Engineer: The target is an HTH arsR-type domain-containing protein from Pseudomonadota: MDEIFSKCDEATKFLKSFSNQNRLIILCCILDQKRNVTEITQLTGLPQASVSNQLALLRENKLIDCEKRHRERLYYIADPRVLEIMQLLHKFFCQ

The starting binder is an antibody Fv: VH: QVQLVQSGAEVKKPGASVKVSCKAFGYDFEWNLAHWVRQAPGQGLEWVGWIFPFFDHTNYAQKFQGRVTMTRDTSISTAYMELSRLRSDDTAVYYCARRRYDDLYIDIWGQGTMVTVSS VL: DIQMTQSPSSVSASVGDRVTIACRASESISSYLNWYQQRPGKAPQLLIYAASTLQSGVPSRFSGSGSGTDFTLTINSLQPEDFATYYCQQSYGLPLTFGGGTKLEIK

The predicted pose of the binder on its target:
């Protein structure tokens, strides 16, 4: 019983990362390629401060990461479970 | 064949509203943004805004904020733009145009809808 | 808002000529610039994105260059179908903004 509750808590915490429309839109922008904040801001139309805050939250939870290339940071999906979830959402709603 | 087909020309009086439709064919409507761009007679192109159909997420140019509403009906793959409190300087051809969710450019344009505002 | 300035506003040229169209941004837009062609009575069509990348199906006689604030569209060996109006458009910030257009007319 305690092991079941611990795994449910872990799953709930992971799923909460997807319960925000702005985070979902940002994740869509980096599914297929790495993007910097300028590109994500333009693709989403969200304020840059909001994009930066959401990226920080996603990175803190290790769902995404960034790499430095020249003078910019490129964000990408770091947790493959994120990719799987986003692909399922696309399949379910966008066929 | 990938295309956007818009509703027909409209003639309106100042103060009225207009709603232009844009039906999508041959692509995944929900994962492609619908941009709206207008062109006054003999003039250049002016961006009005866009809608991301999957999220019902919109972004409007500040000039149109409060007068424009962009909506969609995903069951018929159709985007709409409604512009209210029309003025004579709103006379233009209104284009809908597609952008893939992950592209930084518009690649497919509708044929345009002429909206004429005159007394 | 980022202002886009095109020059010249119009140009007359003959089939086979080489034409250069300039586009200037009011602030640096890196390479986030697109070019569109609009034939009379038709909707615009994408030619070039990311300053220099040709859209699929666009003839190689079209080329784009530049970064920062100054950009150029070049058409080598003009063909009859190239007589149209050309617009640059920045994709660096919202609102998206277009240049005023350059009308290319047959001499």
């Amino acid at each position: 019983m305690d092991e079941i509750f611990s795994k449910c808590d872990e799953a709930t915490k992971f799923l909460k990362s997807f319960s925000n429309q702005n985070r979902l839109i940002i994740l869509c922008c980096i599914l297929d390629q790495k993007r910097n904040v300028t590109e994500i801001t333009q693709l989403t139309g969200l304020p840059q401060a909001s994009v930066s805050n959401q990226l920080a939250l996603l990175r803190e939870n290790k769902l995404i990461d960034c790499e430095k290339r020249h003078r910019e940071r490129l964000y990408y999906i770091a947790d493959p479970r994120v990719l799987e979830i986003m692909q399922l959402l696309h399949k379910f709603f966008c066929q | 064949q990938v295309q956007l087909v818009q509703s027909g020309a409209e003639v309106k009086k100042p103060g009225a509203s207009v709603k232009v439709s844009c039906k999508a064919f041959g692509y995944d409507f929900e994962w492609n943004l619908a941009h709206w761009v207008r062109q006054a007679p003999g003039q250049g192109l002016e961006w009005v805004g866009w809608i991301f159909p999957f999220f019902d997420h919109t972004n409007y140019a500040q000039k149109f904020q409060g007068r424009v509403t962009m909506t969609r009906d995903t069951s018929i793959s159709t985007a709409y733009m409604e512009l209210s409190r029309l003025r004579s300087d709103d006379t233009a051809v209104y284009y809908c145009a597609r952008r893939r969710y992950d592209d930084l450019y518009i690649d497919i344009w509708g044929q345009g809808t002429m909206v004429t505002v005159s007394s | 808002d980022i202002q886009m300035t095109q020059s010249p506003s119009s140009v007359s040229a003959s089939v086979g000529d080489r034409v250069t169209i300039a586009c200037r941004a009011s602030e640096s837009i890196s390479s986030y610039l697109n070019w569109y062609q609009q034939r009379p009575g038709k909707a615009p069509q994408l030619l070039i994105y990311a300053a220099s990348t040709l859209q699929s199906g666009v003839p190689s006689r079209f080329s784009g260059s530049g970064s920062g604030t100054d950009f150029t569209l070049t058409i080598n060996s003009l063909q009859p179908e190239d007589f149209a109006t050309y617009y640059c458009q920045q994709s660096y910030g919202l609102p998206l903004t277009f240049g005023g257009g350059t009308k290319l007319e047959i001499k």

How does it sit?

Analyst: Structures and binding changes here are all computed, with nothing measured in a lab. Numbering runs sequentially along each chain. Heavy Trp31, Phe54 and Phe55 cover a largely hydrophobic target patch including Leu24, Ile25, Cys28, Phe93 and Cys94. Heavy CDR3 reaches target Asp32, Arg35 and the helix ending at Thr44, which the light chain also meets.

Engineer: Would you expect heavy Asp102 to Ser to help it engage the target?

Analyst: No, it is predicted to hinder engagement. This CDR3 aspartate hydrogen-bonds through its backbone to target Arg35 but lies near the like charge of target Asp32. Serine removes that charge, yet the variant cannot be placed reliably, so the loss is unexplained.

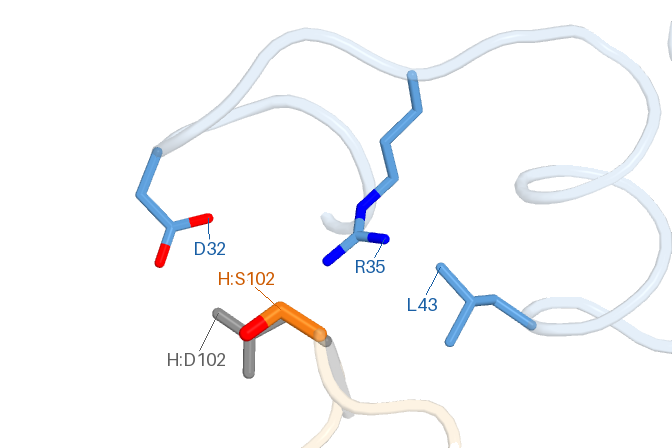
Heavy Asp102 to Ser, with the old side chain gray, the new one orange, and target Asp32, Arg35 and Leu43 blue. Throughout, dashed lines are the polar contacts of just the one model drawn; the text goes by what most predictions agree on, which may be fewer bonds.

Engineer: What happens with light Tyr92 to Leu?

Analyst: Predicted binding deteriorates sharply. The tyrosine, in light CDR3, rests against target Thr38. Its ring may help seat this design, though leucine's position is too uncertain to tell.

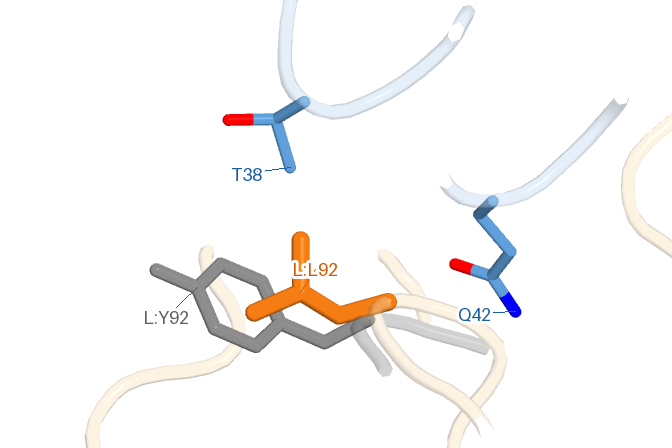
Light Tyr92 to Leu, overlaid on the earlier pose, with target Thr38 and Gln42.

Engineer: Does heavy Glu30 to Gln with heavy Arg99 to Thr impair binding?

Analyst: Yes, predicted binding is badly impaired. Heavy Glu30 in CDR1 touches target Cys94, and heavy Arg99 in CDR3 hydrogen-bonds to the backbone of target Leu43. Threonine may be too short for that bond, but no dependable structure emerges, and neither replacement can be blamed alone.

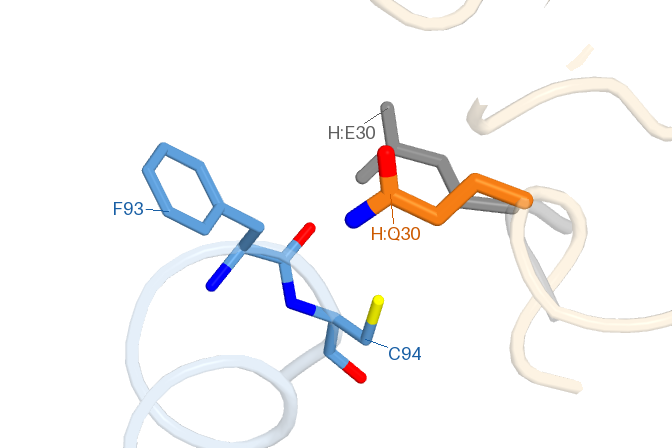
Heavy Glu30 to Gln, overlaid on the earlier pose, with target Phe93 and Cys94.

Engineer: Could heavy Glu30 to Ala boost affinity?

Analyst: Yes, it is expected to boost binding, and this becomes the baseline. Alanine keeps the contact with target Cys94, while neighbouring heavy Trp31 gains one with target Met86. A small, uncharged side chain may let the tryptophan settle better on this hydrophobic patch.

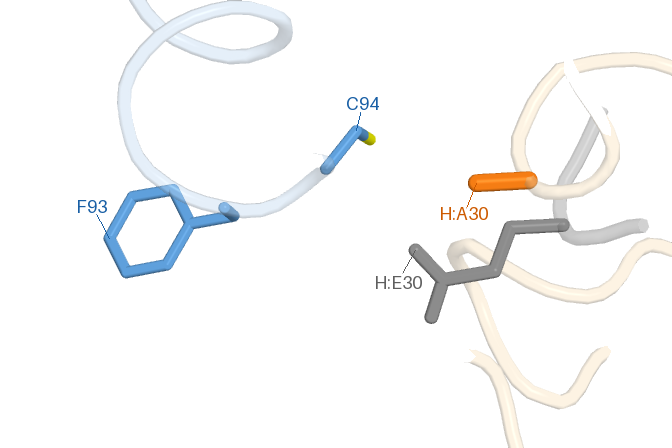
Heavy Glu30 to Ala, with target Phe93 and Cys94.

Engineer: Does heavy Leu104 to Ile make it a weaker binder?

Analyst: Yes, it is predicted to be far weaker. This CDR3 leucine nestles among target Arg35, Glu39, Gln42 and Leu43. Isoleucine is equally hydrophobic but branches nearer the backbone, so shape may matter, although its placement is unresolved.

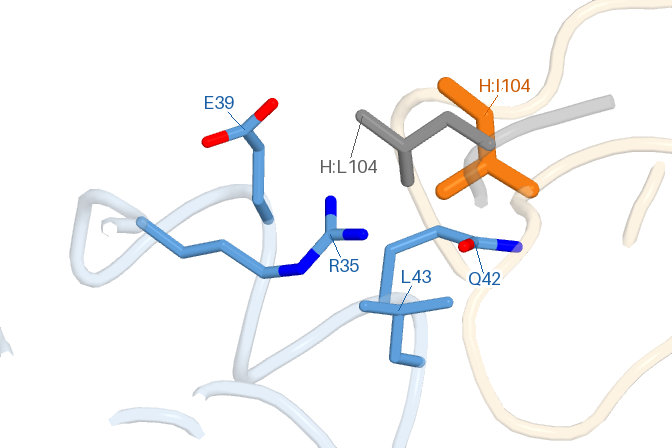
Heavy Leu104 to Ile, with target Arg35, Glu39, Gln42 and Leu43.

Engineer: Would you expect heavy Leu104 to Phe with light Tyr92 to Ser to help?

Analyst: No, the pair is expected to hinder engagement. Phenylalanine keeps leucine's partners, but serine leaves target Thr38 and only grazes target Gln42. Hydrogen bonds from heavy Asp102 to target Gln33 and from light Tyr32 to target Asn36 also disappear. Either replacement could be responsible.

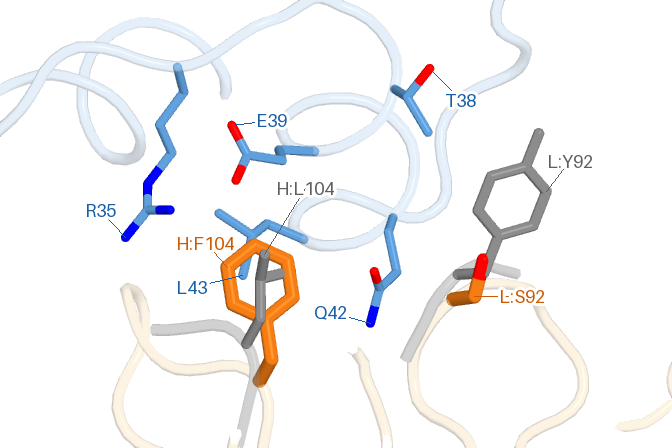
Heavy Leu104 to Phe and light Tyr92 to Ser, with target Arg35, Thr38, Glu39, Gln42 and Leu43.

Engineer: What happens when the binder carries heavy Trp50 to Leu?

Analyst: Computed binding deteriorates severely. This CDR2 tryptophan lies across target Leu43, Thr44 and Gly45, where the helix ends. The variant has no trustworthy pose; presumably leucine cannot cover the same surface as the broad ring.

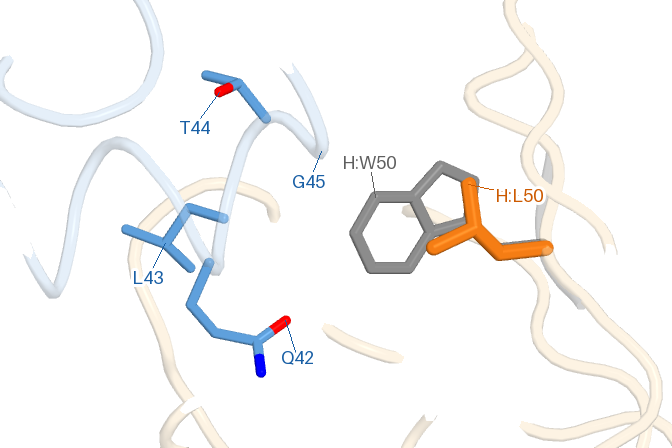
Heavy Trp50 to Leu, overlaid on the earlier pose, with target Leu43, Thr44 and Gly45.

Engineer: Does light Leu94 to Lys impair binding?

Analyst: No, modelled binding is left about intact, and the baseline keeps leucine. In light CDR3, leucine leans on target Gln42, which lysine merely brushes. Some heavy-chain contacts go too, including heavy Trp31 with target Met86, so that contact appears dispensable.

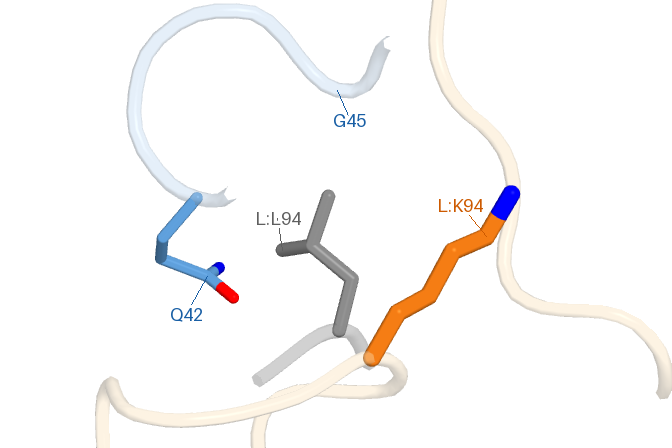
Light Leu94 to Lys, with target Gln42 and Gly45.

Engineer: Could heavy Asp102 to Ser boost affinity on this baseline?

Analyst: Yes, a boost is predicted, and the replacement is carried forward. Serine retains the hydrogen bonds to target Gln33 and Arg35 and adds one to target Asp32, though heavy Tyr101 loses its own bond there. Relief of charge repulsion is plausible but incomplete as an explanation: the same replacement fares worse in the first round, with glutamate at heavy position 30. The contacts do not explain that dependence.

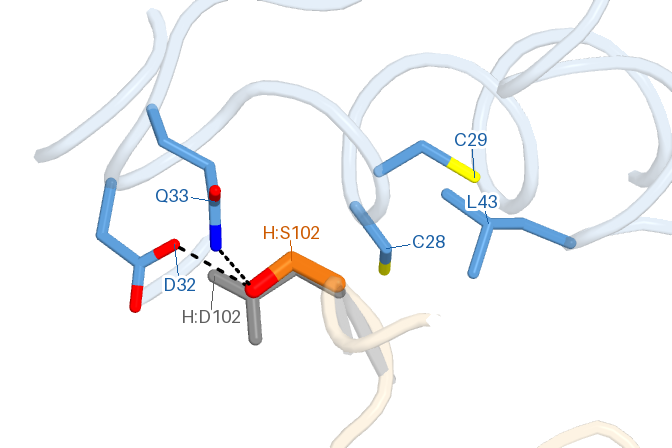
Heavy Asp102 to Ser, with target Cys29, Asp32 and Gln33.

Engineer: I wonder whether heavy Phe52 to Ser with light Tyr32 to Arg makes a weaker binder.

Analyst: Yes, much weaker in the prediction. Heavy Phe52 in CDR2 only skims target Cys28, whereas light Tyr32 in CDR1 hydrogen-bonds to target Asn36 and Glu39. Losing those bonds could be costly, but the new arrangement is uncertain and the two effects cannot be separated.

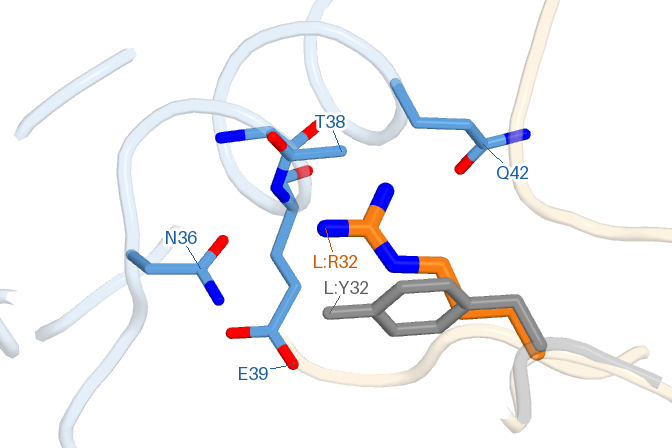
Light Tyr32 to Arg, overlaid on the earlier pose, with target Asn36 and Glu39.

Engineer: Would you expect heavy Ser102 to Arg to help?

Analyst: No, it is expected to hinder engagement greatly. Arginine forms a salt bridge with target Asp32, but heavy Arg100 loses its own, and serine's contacts with target Cys29 and Gln33 vanish. The long side chain seems to disrupt a polar network while competing for an acid that already has a partner.

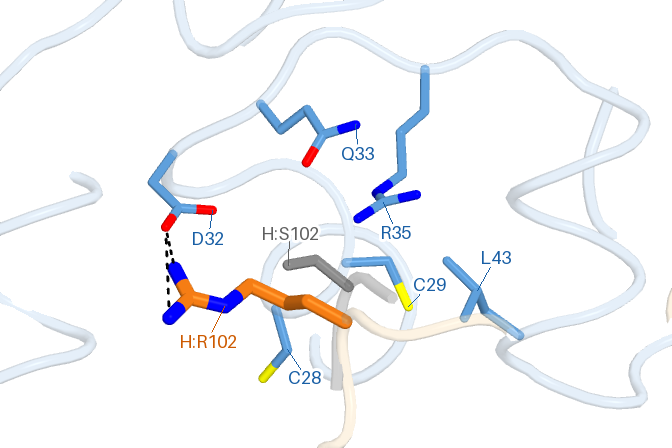
Heavy Ser102 to Arg, with target Cys29, Asp32, Gln33 and Arg35.

Engineer: What happens with heavy His57 to Phe?

Analyst: Modelled binding deteriorates. Both rings touch target Ile25 from heavy CDR2, but only histidine hydrogen-bonds to the backbone of target Thr44. That loss is the likely cost, even though heavy Tyr101 regains its bond to target Asp32.

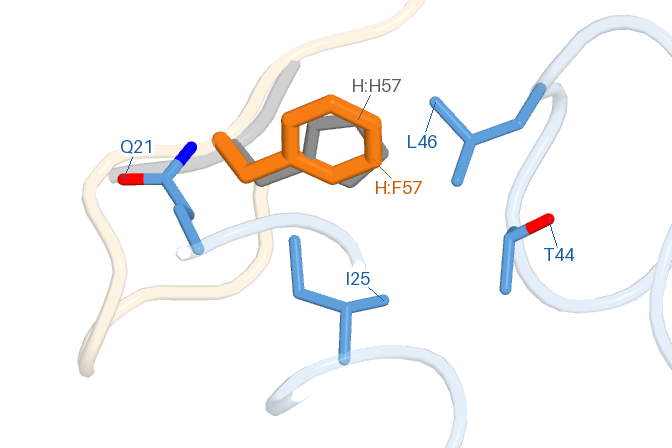
Heavy His57 to Phe, with target Ile25 and Thr44.

Engineer: Does heavy Leu104 to Gly impair binding?

Analyst: Yes, binding is expected to suffer heavily. Glycine has no side chain to fill the space among target Arg35, Glu39, Gln42 and Leu43, and it may loosen the loop. There is no reliable structure to confirm either effect.

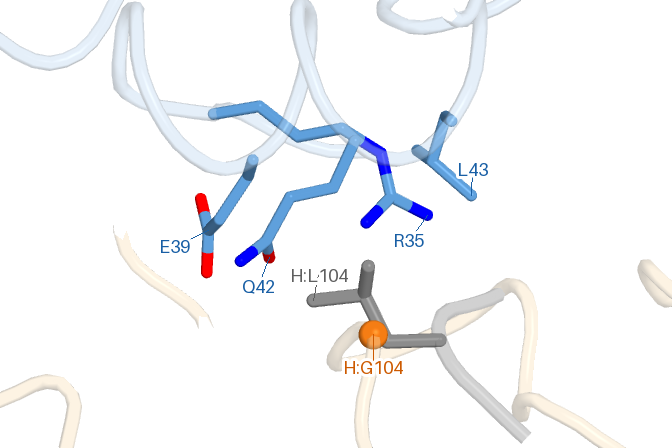
Heavy Leu104 to Gly, with target Arg35, Glu39, Gln42 and Leu43.

Engineer: Could heavy Arg100 to Lys boost affinity?

Analyst: No, it is predicted to reduce binding. This CDR3 arginine makes a salt bridge with target Asp32, while lysine holds no lasting target contact. Positive charge alone seems insufficient without arginine's reach and forked tip.

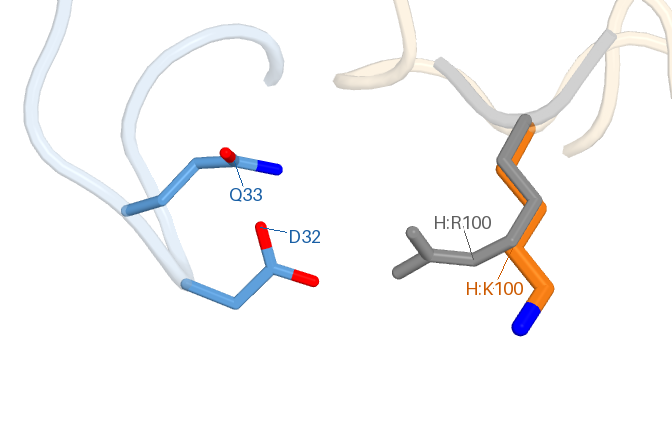
Heavy Arg100 to Lys, with target Asp32 and Gln33.

Engineer: Is the binder weaker with heavy Phe55 to Asn?

Analyst: Yes, it is computed to be far weaker. This CDR2 ring lies against target Gln21, Leu24, Ile25 and Cys28. Asparagine cannot be located with confidence, but a small polar amide would be a poor match for that mostly hydrophobic helix face.

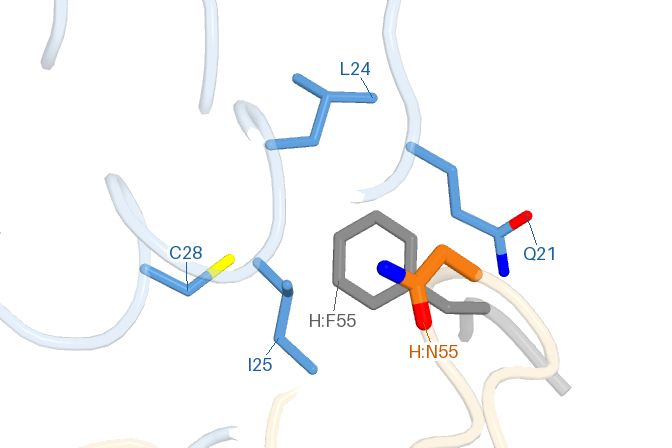
Heavy Phe55 to Asn, with target Gln21, Leu24, Ile25 and Cys28.

Engineer: Would you expect heavy Leu33 to Val with light Gly93 to Ala to help?

Analyst: Yes, the pair is expected to help, and both join the baseline. Heavy position 33, in CDR1, has no persistent target contact before or after, and light position 93, in CDR3, just brushes target Gln42 either way. The contacts do not explain the gain, and neither replacement can take sole credit.

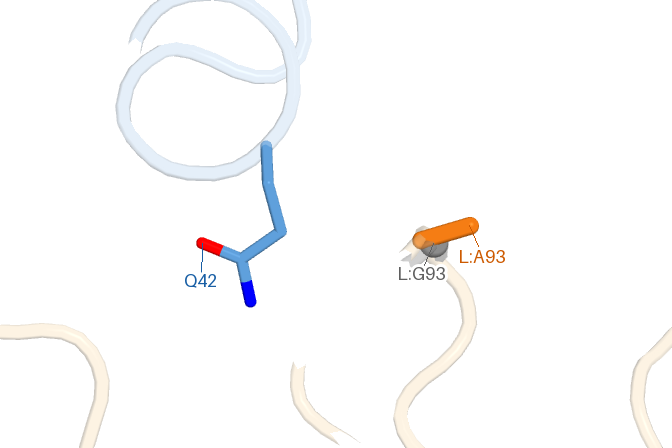
Light Gly93 to Ala, with target Gln42.

Engineer: What happens with heavy Arg99 to Trp?

Analyst: Modelled binding deteriorates drastically. Arginine both rests on target Leu43 and hydrogen-bonds to its backbone. A rigid, bulky ring may be unable to do the same, though how this variant sits is unclear.

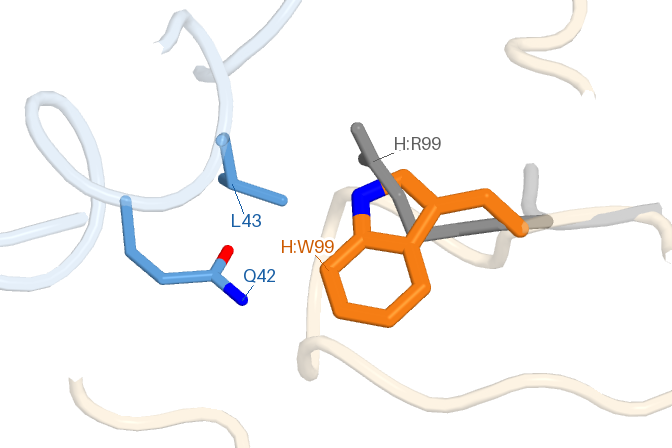
Heavy Arg99 to Trp, overlaid on the earlier pose, with target Gln42 and Leu43.

Engineer: Does light Tyr92 to Leu impair binding on the current baseline?

Analyst: No, predicted binding stays about level, and tyrosine is retained. Leucine only grazes target Thr38 and Gln42, but the backbone of light Ser91 gains a hydrogen bond to the latter. That bond, or the replacements adopted since, may cushion a change that is very costly in the second round.

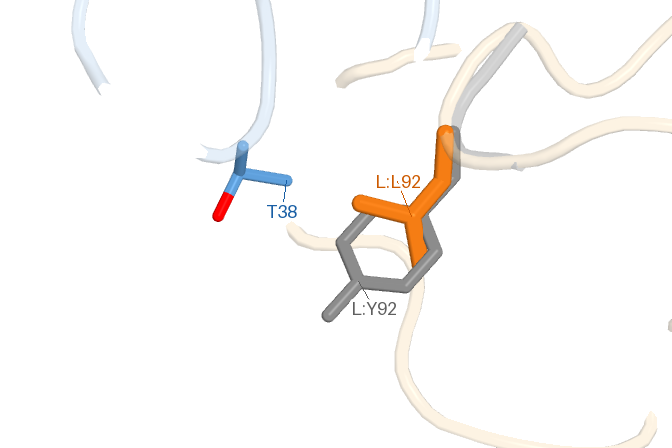
Light Tyr92 to Leu, with target Thr38.

Engineer: Which design ranks best overall?

Analyst: The one combining heavy Glu30 to Ala, heavy Leu33 to Val, heavy Asp102 to Ser and light Gly93 to Ala. It ranks far above the start, with a confidently predicted interface. Its sequence is: VH: QVQLVQSGAEVKKPGASVKVSCKAFGYDFAWNVAHWVRQAPGQGLEWVGWIFPFFDHTNYAQKFQGRVTMTRDTSISTAYMELSRLRSDDTAVYYCARRRYSDLYIDIWGQGTMVTVSS VL: DIQMTQSPSSVSASVGDRVTIACRASESISSYLNWYQQRPGKAPQLLIYAASTLQSGVPSRFSGSGSGTDFTLTINSLQPEDFATYYCQQSYALPLTFGGGTKLEIK

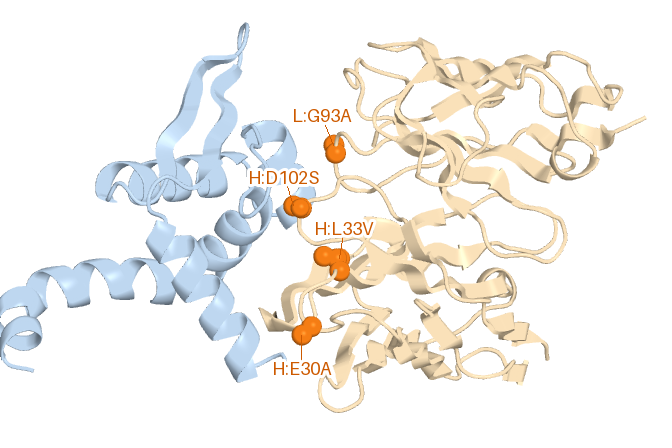
The final complex, with the target pale blue, the binder pale orange and the side chains that differ from the start as orange spheres.

Engineer: What does this target want from a binder?

Analyst: The predictions favor broad aromatic rings, with heavy Phe55 on the target's Leu24 and Ile25 face and heavy Trp50 over target Thr44. Heavy Trp31 and Phe54 cover target Cys94, though neither is varied, and alanine does better than glutamate beside them at heavy position 30. Along the helix from target Thr38 to Thr44, they favor leucine's shape at heavy position 104 and hydrogen bonds from heavy Arg99, heavy His57 and possibly light Tyr32. At target Asp32, they favor heavy Arg100 with a small, neutral hydrogen-bonding residue at heavy position 102, once heavy Ala30 is present.

They argue against shrinking heavy Trp50 or Phe55, putting arginine at heavy position 102, or assuming that similar side chains are interchangeable. Light position 94 appears to tolerate lysine, while light position 92 tolerates leucine in only one of the two backgrounds tried, so a replacement is best judged in the design that will carry it.